# Nanobody design against a VOC family protein

Target, a VOC family protein from Alphaproteobacteria: MSTPISEHEPNLEQGPNLEHVNVTVTDPARTAELMNQIFGWKTRWHGPSLQGGYTYHVGTDDSYLALYTPSDPKDVDRNSKQTGNLNHVGVVVADLEAVEAQVKAAGFTPFNHANYKPGRRFYFHDNDNIEFEIVSYS

Starting nanobody, numbered sequentially along the chain: QVQLVETGGGLVQAGGSLRLSCATSGFTLKDTIAGWYRQAPGKERELVASISYLGSTLYADSVKGRFTISRDNAKNTISLEMNSLKPDDTAVYYCNIFQVKKRAPSNWGQGTQVTVSS

Structure prediction before any mutation:
Amino acid sequence: MSTPISEHEPNLEQGPNLEHVNVTVTDPARTAELMNQIFGWKTRWHGPSLQGGYTYHVGTDDSYLALYTPSDPKDVDRNSKQTGNLNHVGVVVADLEAVEAQVKAAGFTPFNHANYKPGRRFYFHDNDNIEFEIVSYS
Amino acid sequence: QVQLVETGGGLVQAGGSLRLSCATSGFTLKDTIAGWYRQAPGKERELVASISYLGSTLYADSVKGRFTISRDNAKNTISLEMNSLKPDDTAVYYCNIFQVKKRAPSNWGQGTQVTVSS
Repeated sequence: MSTPISEHEPNLEQGPNLEHVNVTVTDPARTAELMNQIFGWKTRWHGPSLQGGYTYHVGTDDSYLALYTPSDPKDVDRNSKQTGNLNHVGVVVADLEAVEAQVKAAGFTPFNHANYKPGRRFYFHDNDNIEFEIVSYS
Repeated sequence: QVQLVETGGGLVQAGGSLRLSCATSGFTLKDTIAGWYRQAPGKERELVASISYLGSTLYADSVKGRFTISRDNAKNTISLEMNSLKPDDTAVYYCNIFQVKKRAPSNWGQGTQVTVSS
């Protein structure tokens, strides 16, 4: 399990911040590329995990997803209805329509479009059934 | 001042080719996704192709294999090479750039007309 502070010195003057979420995926390199295509996020680092398997870190300078695939990938459970599983990842964007166009071009299907204060949003599922909520407050 | 200027449109016969160019000025392209969009009369504007700062591309299914997007960050230009054109490609084509980390005003220009005759 990679430690959040291995690549950056934390900014303690701003208090605790959510730096990353680790998500088990079938193909970290492919998910990282999709995040670049859809959100413009960059691969910050990738390499073998100390406990086996492989990891990509993809995001911005301030926060990222750690995308992990185990070295023995039997029984990868992606059931989002189980207590403790990741329900969804929220991403705030400046231009909701532009990002939706990227999502469609990447081969995913936007759903549950909603316009209620304080913003507009839609959702999609990726190849590993990870649900993303894309929101704009513009 | 921030500007996006599209050129290269015109009238072409089906099966022909065009190369569109978008000159960008007045801002830094770091952490951007650049795209070509099109809008036919009575239809919504749609994404045709996009390219990230790192060169990763996406294409609408209707243009895959026929269109190629590229960017030259040193020259601040974004290009769309359009081959095997079909009448359904007739539209006004626009370029635009969105920034991942910051809100920027949408700066849709006048676009460039592409007309494909049968």

Every structure and binding outcome described here comes from computational prediction, not measurement.

## Mutant 1: S56R+R103Y

S56R in CDR2, combined with R103Y in CDR3, ranks worse than the starting design, which remains the incumbent. The pair adds a positive charge to one loop and trades one for an aromatic ring in the other. Neither design is placed reliably on the target, so contacts cannot explain the difference.

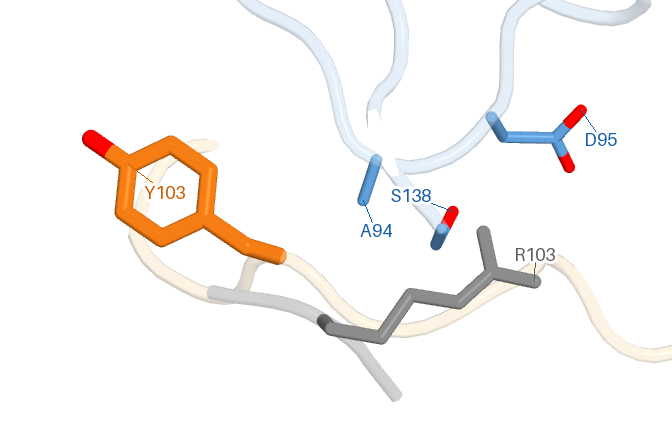
R103Y near target A94, D95 and S138, with the old side chain in gray, the new one in orange and target residues in blue. Only one of the repeated predictions is pictured each time, with dashes for its possible hydrogen bonds; the text goes by what most predictions agree on, which may be fewer bonds.

## Mutant 2: I33K+T57Q

With I33K in CDR1 and T57Q in CDR2, predicted binding is reduced. A hydrophobic side chain becomes charged and a short polar one grows longer. The binding mode is uncertain before and after, and neither change can be singled out.

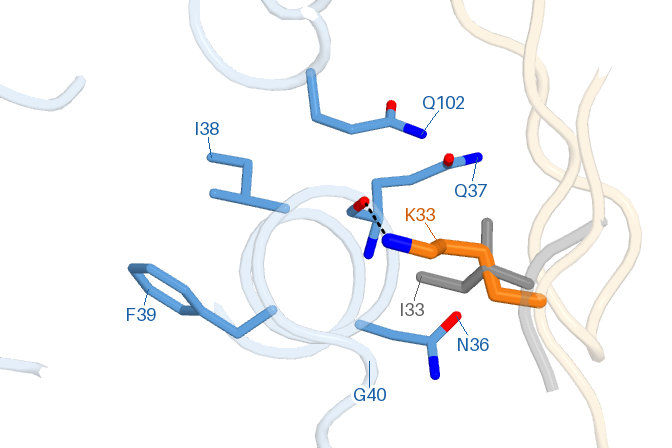
I33K with target N36 to G40 and Q102, the old binder superimposed on the new pose.

## Mutant 3: T57Y+K102Y

Introducing two tyrosines, T57Y in CDR2 and K102Y in CDR3, is computed to be unfavorable. Tyrosine is common in antibody interfaces, but the extra rings leave this nanobody without a dependable placement.

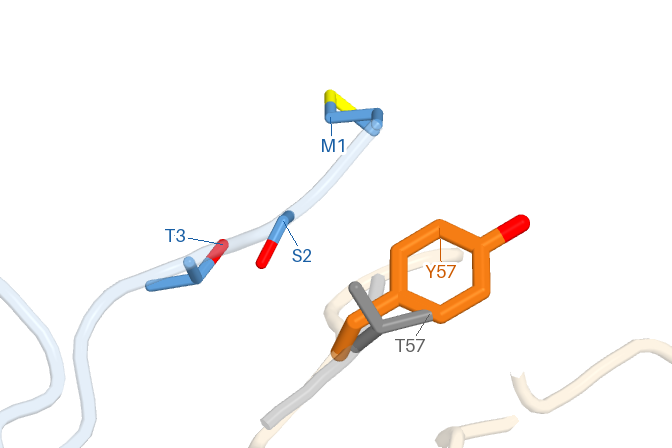
T57Y with target M1, S2 and T3, the old binder overlaid on the new pose.

## Mutant 4: R103D

The CDR3 charge reversal R103D is expected to give a weaker binder. The model still finds no well-defined complex, so the cost cannot be traced to a particular interaction.

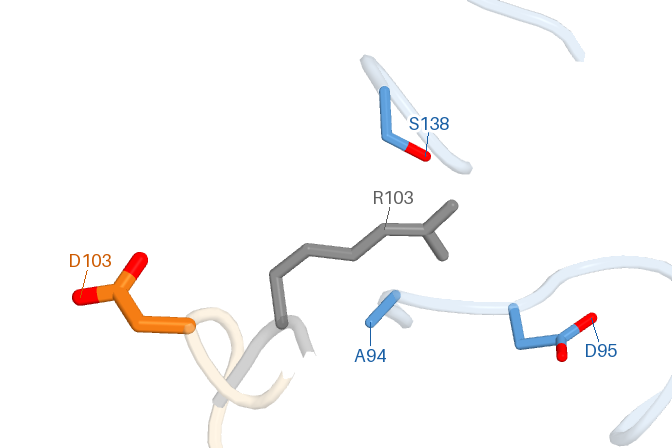
R103D beside target A94, D95 and S138.

## Mutant 5: S50Y+T57N

The CDR2 pair S50Y+T57N ranks worse than the incumbent. It puts a large ring at binder position 50 and an amide at 57, with no trustworthy contacts to show which matters.

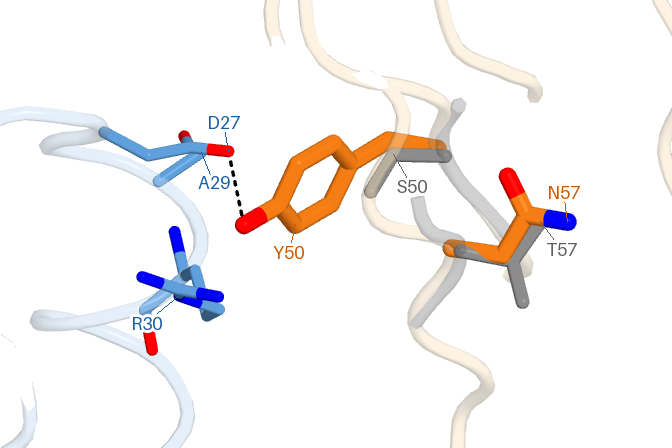
S50Y+T57N with target D27, A29 and R30, the old binder superimposed on the new pose.

## Mutant 6: F98D

F98D in CDR3 reduces predicted binding. Exchanging an aromatic ring for a short carboxylate removes nonpolar surface and adds a charge that is costly to bury. Either could matter, but neither design docks clearly enough to tell.

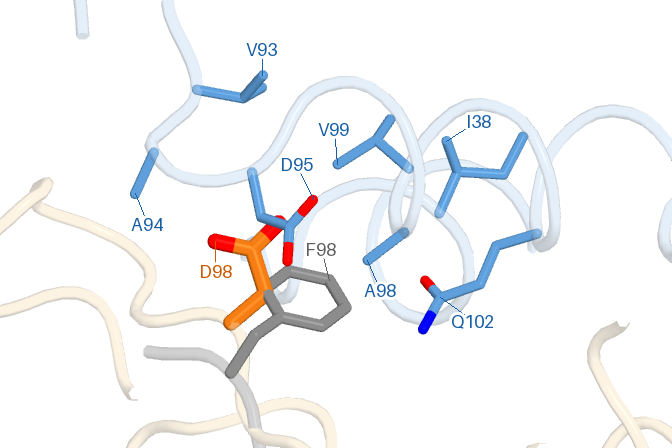
F98D among target I38, V93, A94, D95, A98, V99 and Q102.

## Mutant 7: S52T+L54I

The CDR2 pair S52T+L54I ranks far better and becomes the incumbent. The nanobody, previously without a settled position, now adopts a well-defined one. Binder T52 hydrogen-bonds to and rests against N36, in a target helix, and binder I54 lies against the same residue.

Both changes keep the side chain's chemical character while adding a branch next to the backbone. That may restrict the loop to a shape that fits around target N36, although the gain cannot be divided between them.

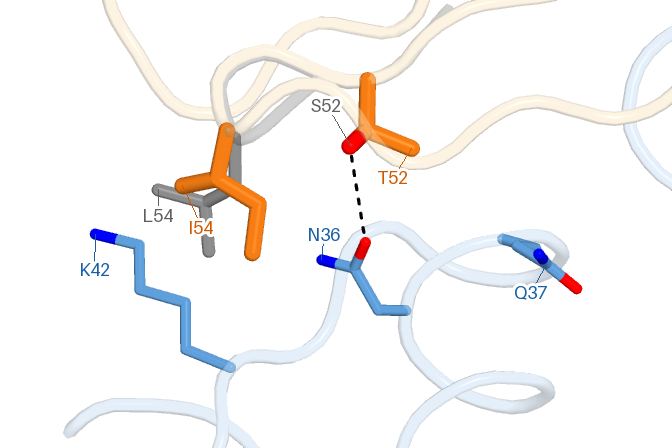
S52T+L54I with target N36, Q37 and K42.

## Mutant 8: L58K

L58K in CDR2 is computed to be strongly unfavorable. In the incumbent, binder L58 nestles against Q37, Q102, A105 and A106, all in target helices. With lysine, the complex is no longer reliably defined. The alanine methyl groups and the aliphatic parts of the glutamines probably form a patch that suits leucine and accommodates a charge poorly.

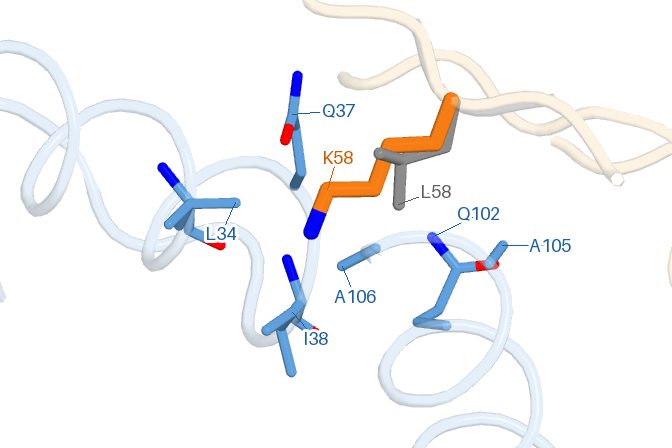
L58K overlaid on the earlier design's pose, with target L34, Q37, I38, Q102, A105 and A106.

## Mutant 9: Y53D

With Y53D in CDR2, predicted binding is greatly improved, and the change is carried forward. Binder Y53 makes no consistent contact with the target, whereas D53 forms a salt bridge with target K42. Neighboring binder I54 now leans on K42 as well. A lysine offers both a charged tip and a nonpolar stem, and engaging it with an acid and a hydrophobic neighbor plausibly accounts for the gain.

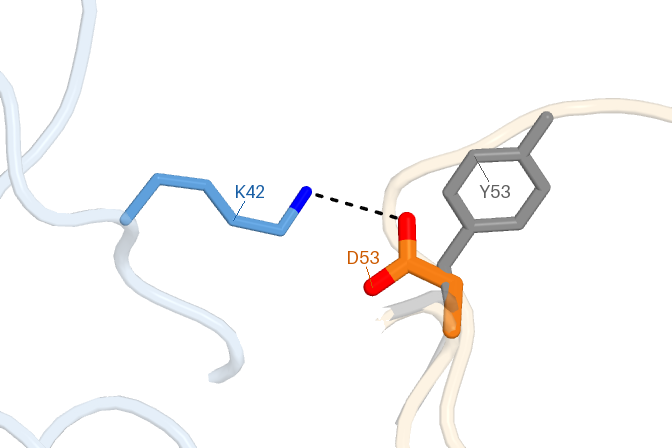
Y53D beside target K42.

## Mutant 10: D53L+S56Q

The mutant carrying D53L+S56Q in CDR2 is expected to be a much weaker binder. In the incumbent, D53 pairs with target K42 and S56 hydrogen-bonds to target E33 and Q37. The mutant has no dependable binding mode. Leucine cannot form the salt bridge, and glutamine may be too long to reproduce serine's bonds, but their separate costs are unknown.

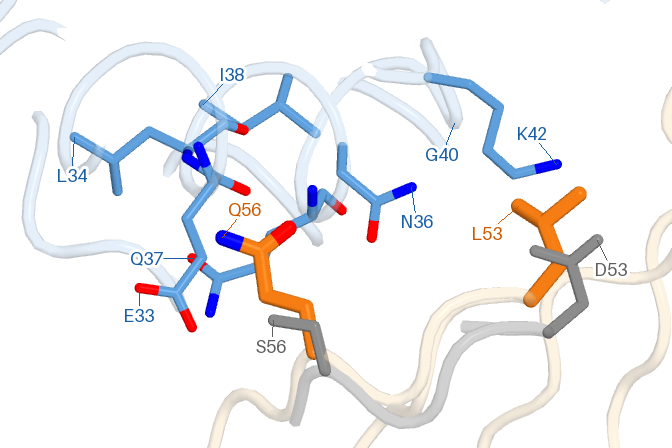
D53L+S56Q placed on the earlier design's pose, with target residues including E33, N36, Q37 and K42.

## Mutant 11: P105K

P105K in CDR3 improves the modelled interface and joins the incumbent. Proline has no persistent target contact here, while lysine lies against target D95, though it also comes near the like charge of target R120. Elsewhere, binder framework residue Y37 gains contact with target A101, and binder S106 gains a backbone hydrogen bond to target D95.

Removing proline's backbone constraint may let CDR3 settle against the target, so the benefit need not come from the added charge.

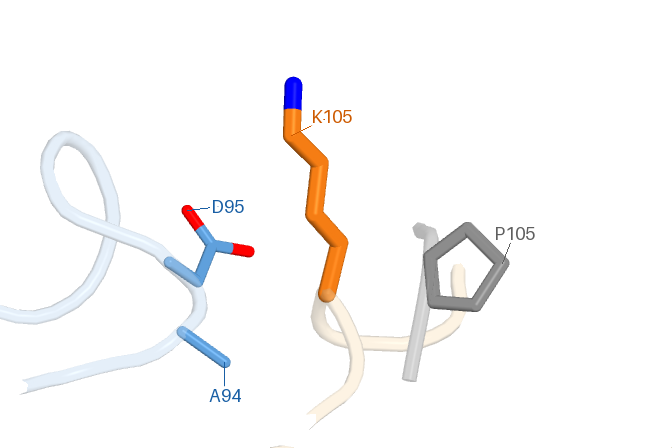
P105K with target A94 and D95.

## Mutant 12: S56T

S56T in CDR2 ranks worse. Binder S56 hydrogen-bonds to target E33 and Q37, while T56 bonds to target N36 instead. The hydroxyl survives, but the added methyl group seems to steer it toward a less useful partner. The same substitution is part of the favorable pair in mutant 7, a reminder that the effect of a conservative change depends on its surroundings.

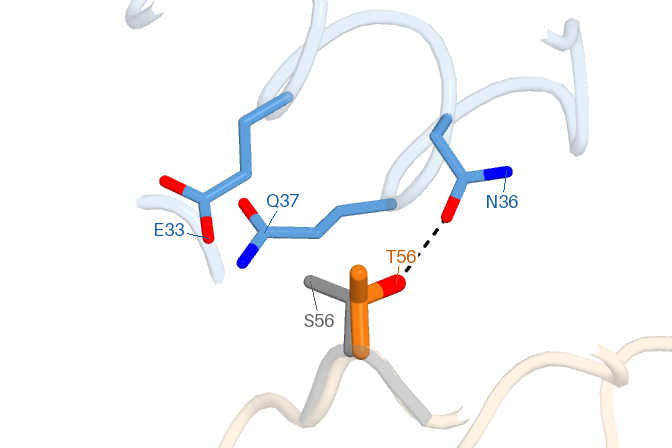
S56T next to target E33, N36 and Q37.

## Mutant 13: F98Y

F98Y in CDR3 leaves predicted binding essentially unchanged, and the incumbent keeps F98. Either ring sits against target D95 and V99. Tyrosine adds a hydrogen bond to the backbone of target A94, while binder V100 loses contact with target G40. These effects may cancel, or the new bond may only repay the cost of taking a hydroxyl out of water.

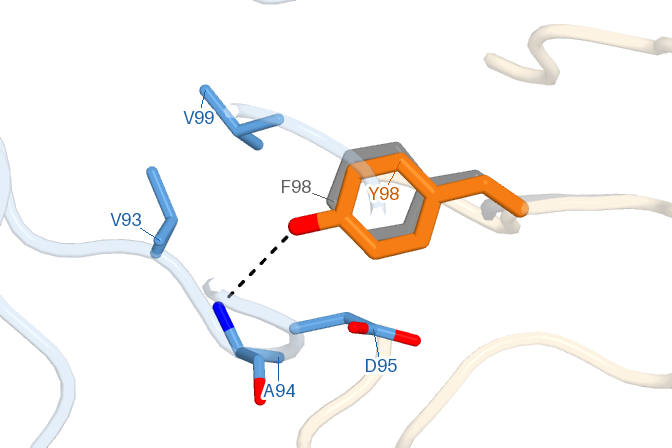
F98Y with target V93, A94, D95 and V99.

## Mutant 14: L58V

With L58V in CDR2, the modelled interface deteriorates sharply. Valine still meets target Q37 and A105 but no longer reaches Q102 or A106. Binder T57 also loses its backbone hydrogen bond to target Q37, and binder K105 its contact with target D95. A new contact between binder I33 and target F39 does not compensate.

Taken with L58K, this suggests that position 58 needs leucine's reach and shape as well as its nonpolar character.

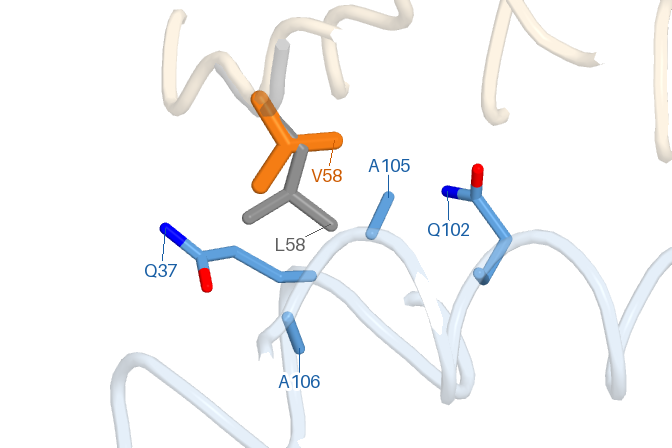
L58V with target Q37, Q102, A105 and A106.

## Mutant 15: T52H+S56Y

T52H+S56Y in CDR2 is computed to be highly unfavorable. The incumbent uses small hydroxyl side chains here, T52 bonding to target N36 and S56 to target E33 and Q37. With rings at both positions, the nanobody has no settled placement. The loop probably lies too close to the target helix for so much bulk, though either change alone could be responsible.

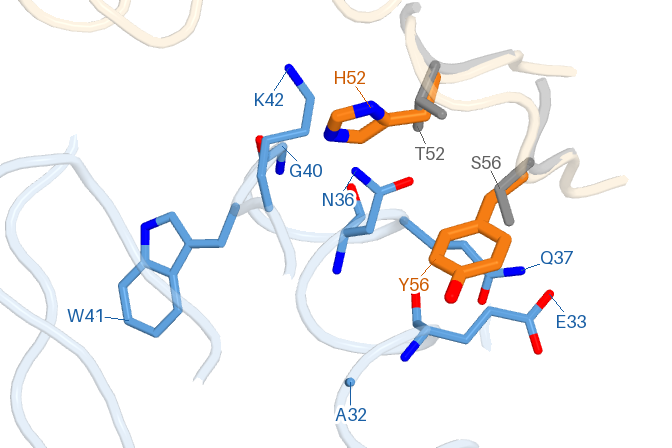
T52H+S56Y superimposed on the earlier design's pose, with target residues including E33, N36, Q37 and K42.

## Mutant 16: Y59I

Y59I in CDR2 ranks about level with the incumbent and is not adopted. Both tyrosine and isoleucine only graze target A105. Unlike its neighbor L58, this binder side chain appears to contribute little to the interface.

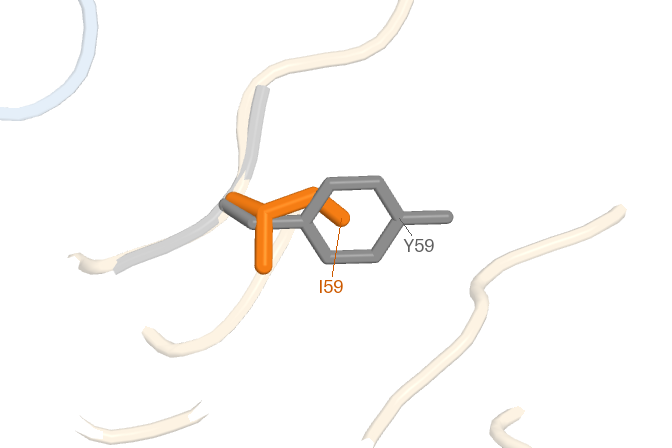
Y59I, with no target residue near enough to be drawn.

## Mutant 17: S50F

Predicted binding is greatly reduced by S50F in CDR2. Binder S50 hydrogen-bonds to target Q102, and with phenylalanine the model no longer finds a convincing complex. The ring cannot supply that bond and probably crowds a space suited to a small polar group.

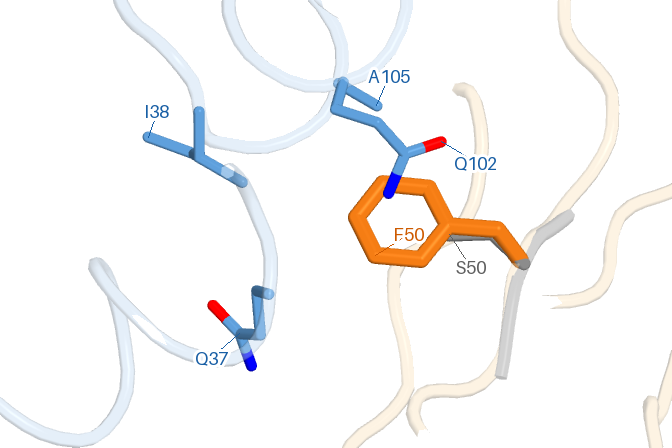
S50F overlaid on the earlier design's pose, with target Q37, I38, Q102 and A105.

## Mutant 18: F98L

F98L in CDR3 is expected to give a stronger binder and is kept. Phenylalanine rests on target D95 and V99, whereas leucine meets target A98. Binder I33 gains contact with target F39, and binder R103 with target V92 and V93. Meanwhile, binder L58 loses contact with target Q102, and binder K105 leaves both target D95 and the like-charged R120.

The smaller nonpolar side chain may allow the nanobody to reseat more favorably. Since tyrosine is neutral here and aspartate unfavorable, albeit in the starting design, the position seems to favor hydrophobic surface without requiring a ring.

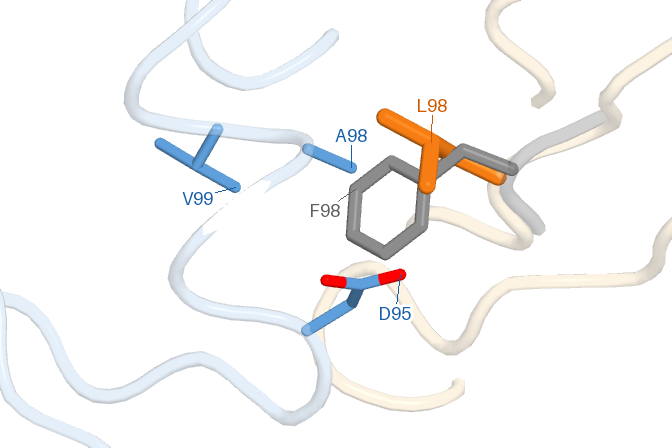
F98L with target D95, A98 and V99.

## The resulting design

The best design overall is mutant 18, which carries S52T+Y53D+L54I+F98L+P105K. It ranks far better than the starting nanobody, and its interface is predicted with confidence.

Final sequence: QVQLVETGGGLVQAGGSLRLSCATSGFTLKDTIAGWYRQAPGKERELVASITDIGSTLYADSVKGRFTISRDNAKNTISLEMNSLKPDDTAVYYCNILQVKKRAKSNWGQGTQVTVSS

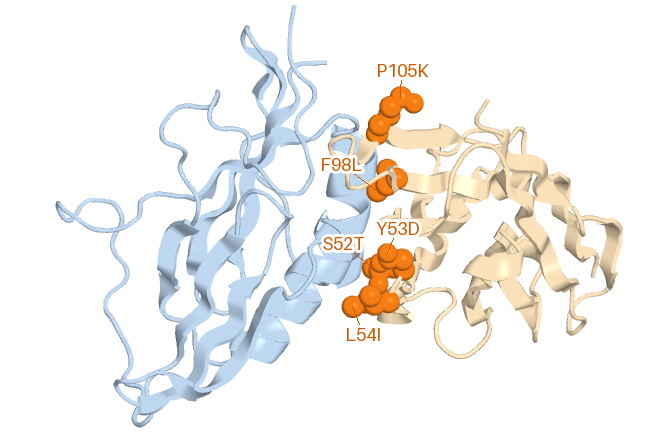
The whole final complex, with the target in pale blue, the binder in pale orange and the side chains that differ from the start as orange spheres.

## What this target wants from a binder

In CDR2, the predictions favor small hydrogen-bonding side chains facing the target helices: binder S50 for target Q102, T52 for N36, and S56 for Q37. They also favor leucine at binder position 58, against target Q37, A105 and A106. Target K42 suits an acid at binder position 53, supported by a salt bridge from D31 in CDR1 and nonpolar contact from binder I54. T52 and I54 are shown to help only as a pair.

In CDR3, the predictions favor a medium-sized hydrophobic residue at 98, against target A98. They prefer lysine to proline at 105, perhaps for its backbone freedom, since K105 does not retain its target contacts. Binder R103 and A104 form backbone hydrogen bonds with target A94 and D95, binder S106 also bonds to D95, and binder K101 pairs with target D61. Further packing comes from binder I33 and V100 around target G40, and from framework Y37 and L47 around target A101.

The changes to avoid in the binder, according to the predictions, are a bulky ring at 50, lysine or a shorter side chain at 58, and even an added methyl at 56. Paired changes that put rings at 52 and 56, or remove the acid at 53 while lengthening 56, are also computed to be very costly.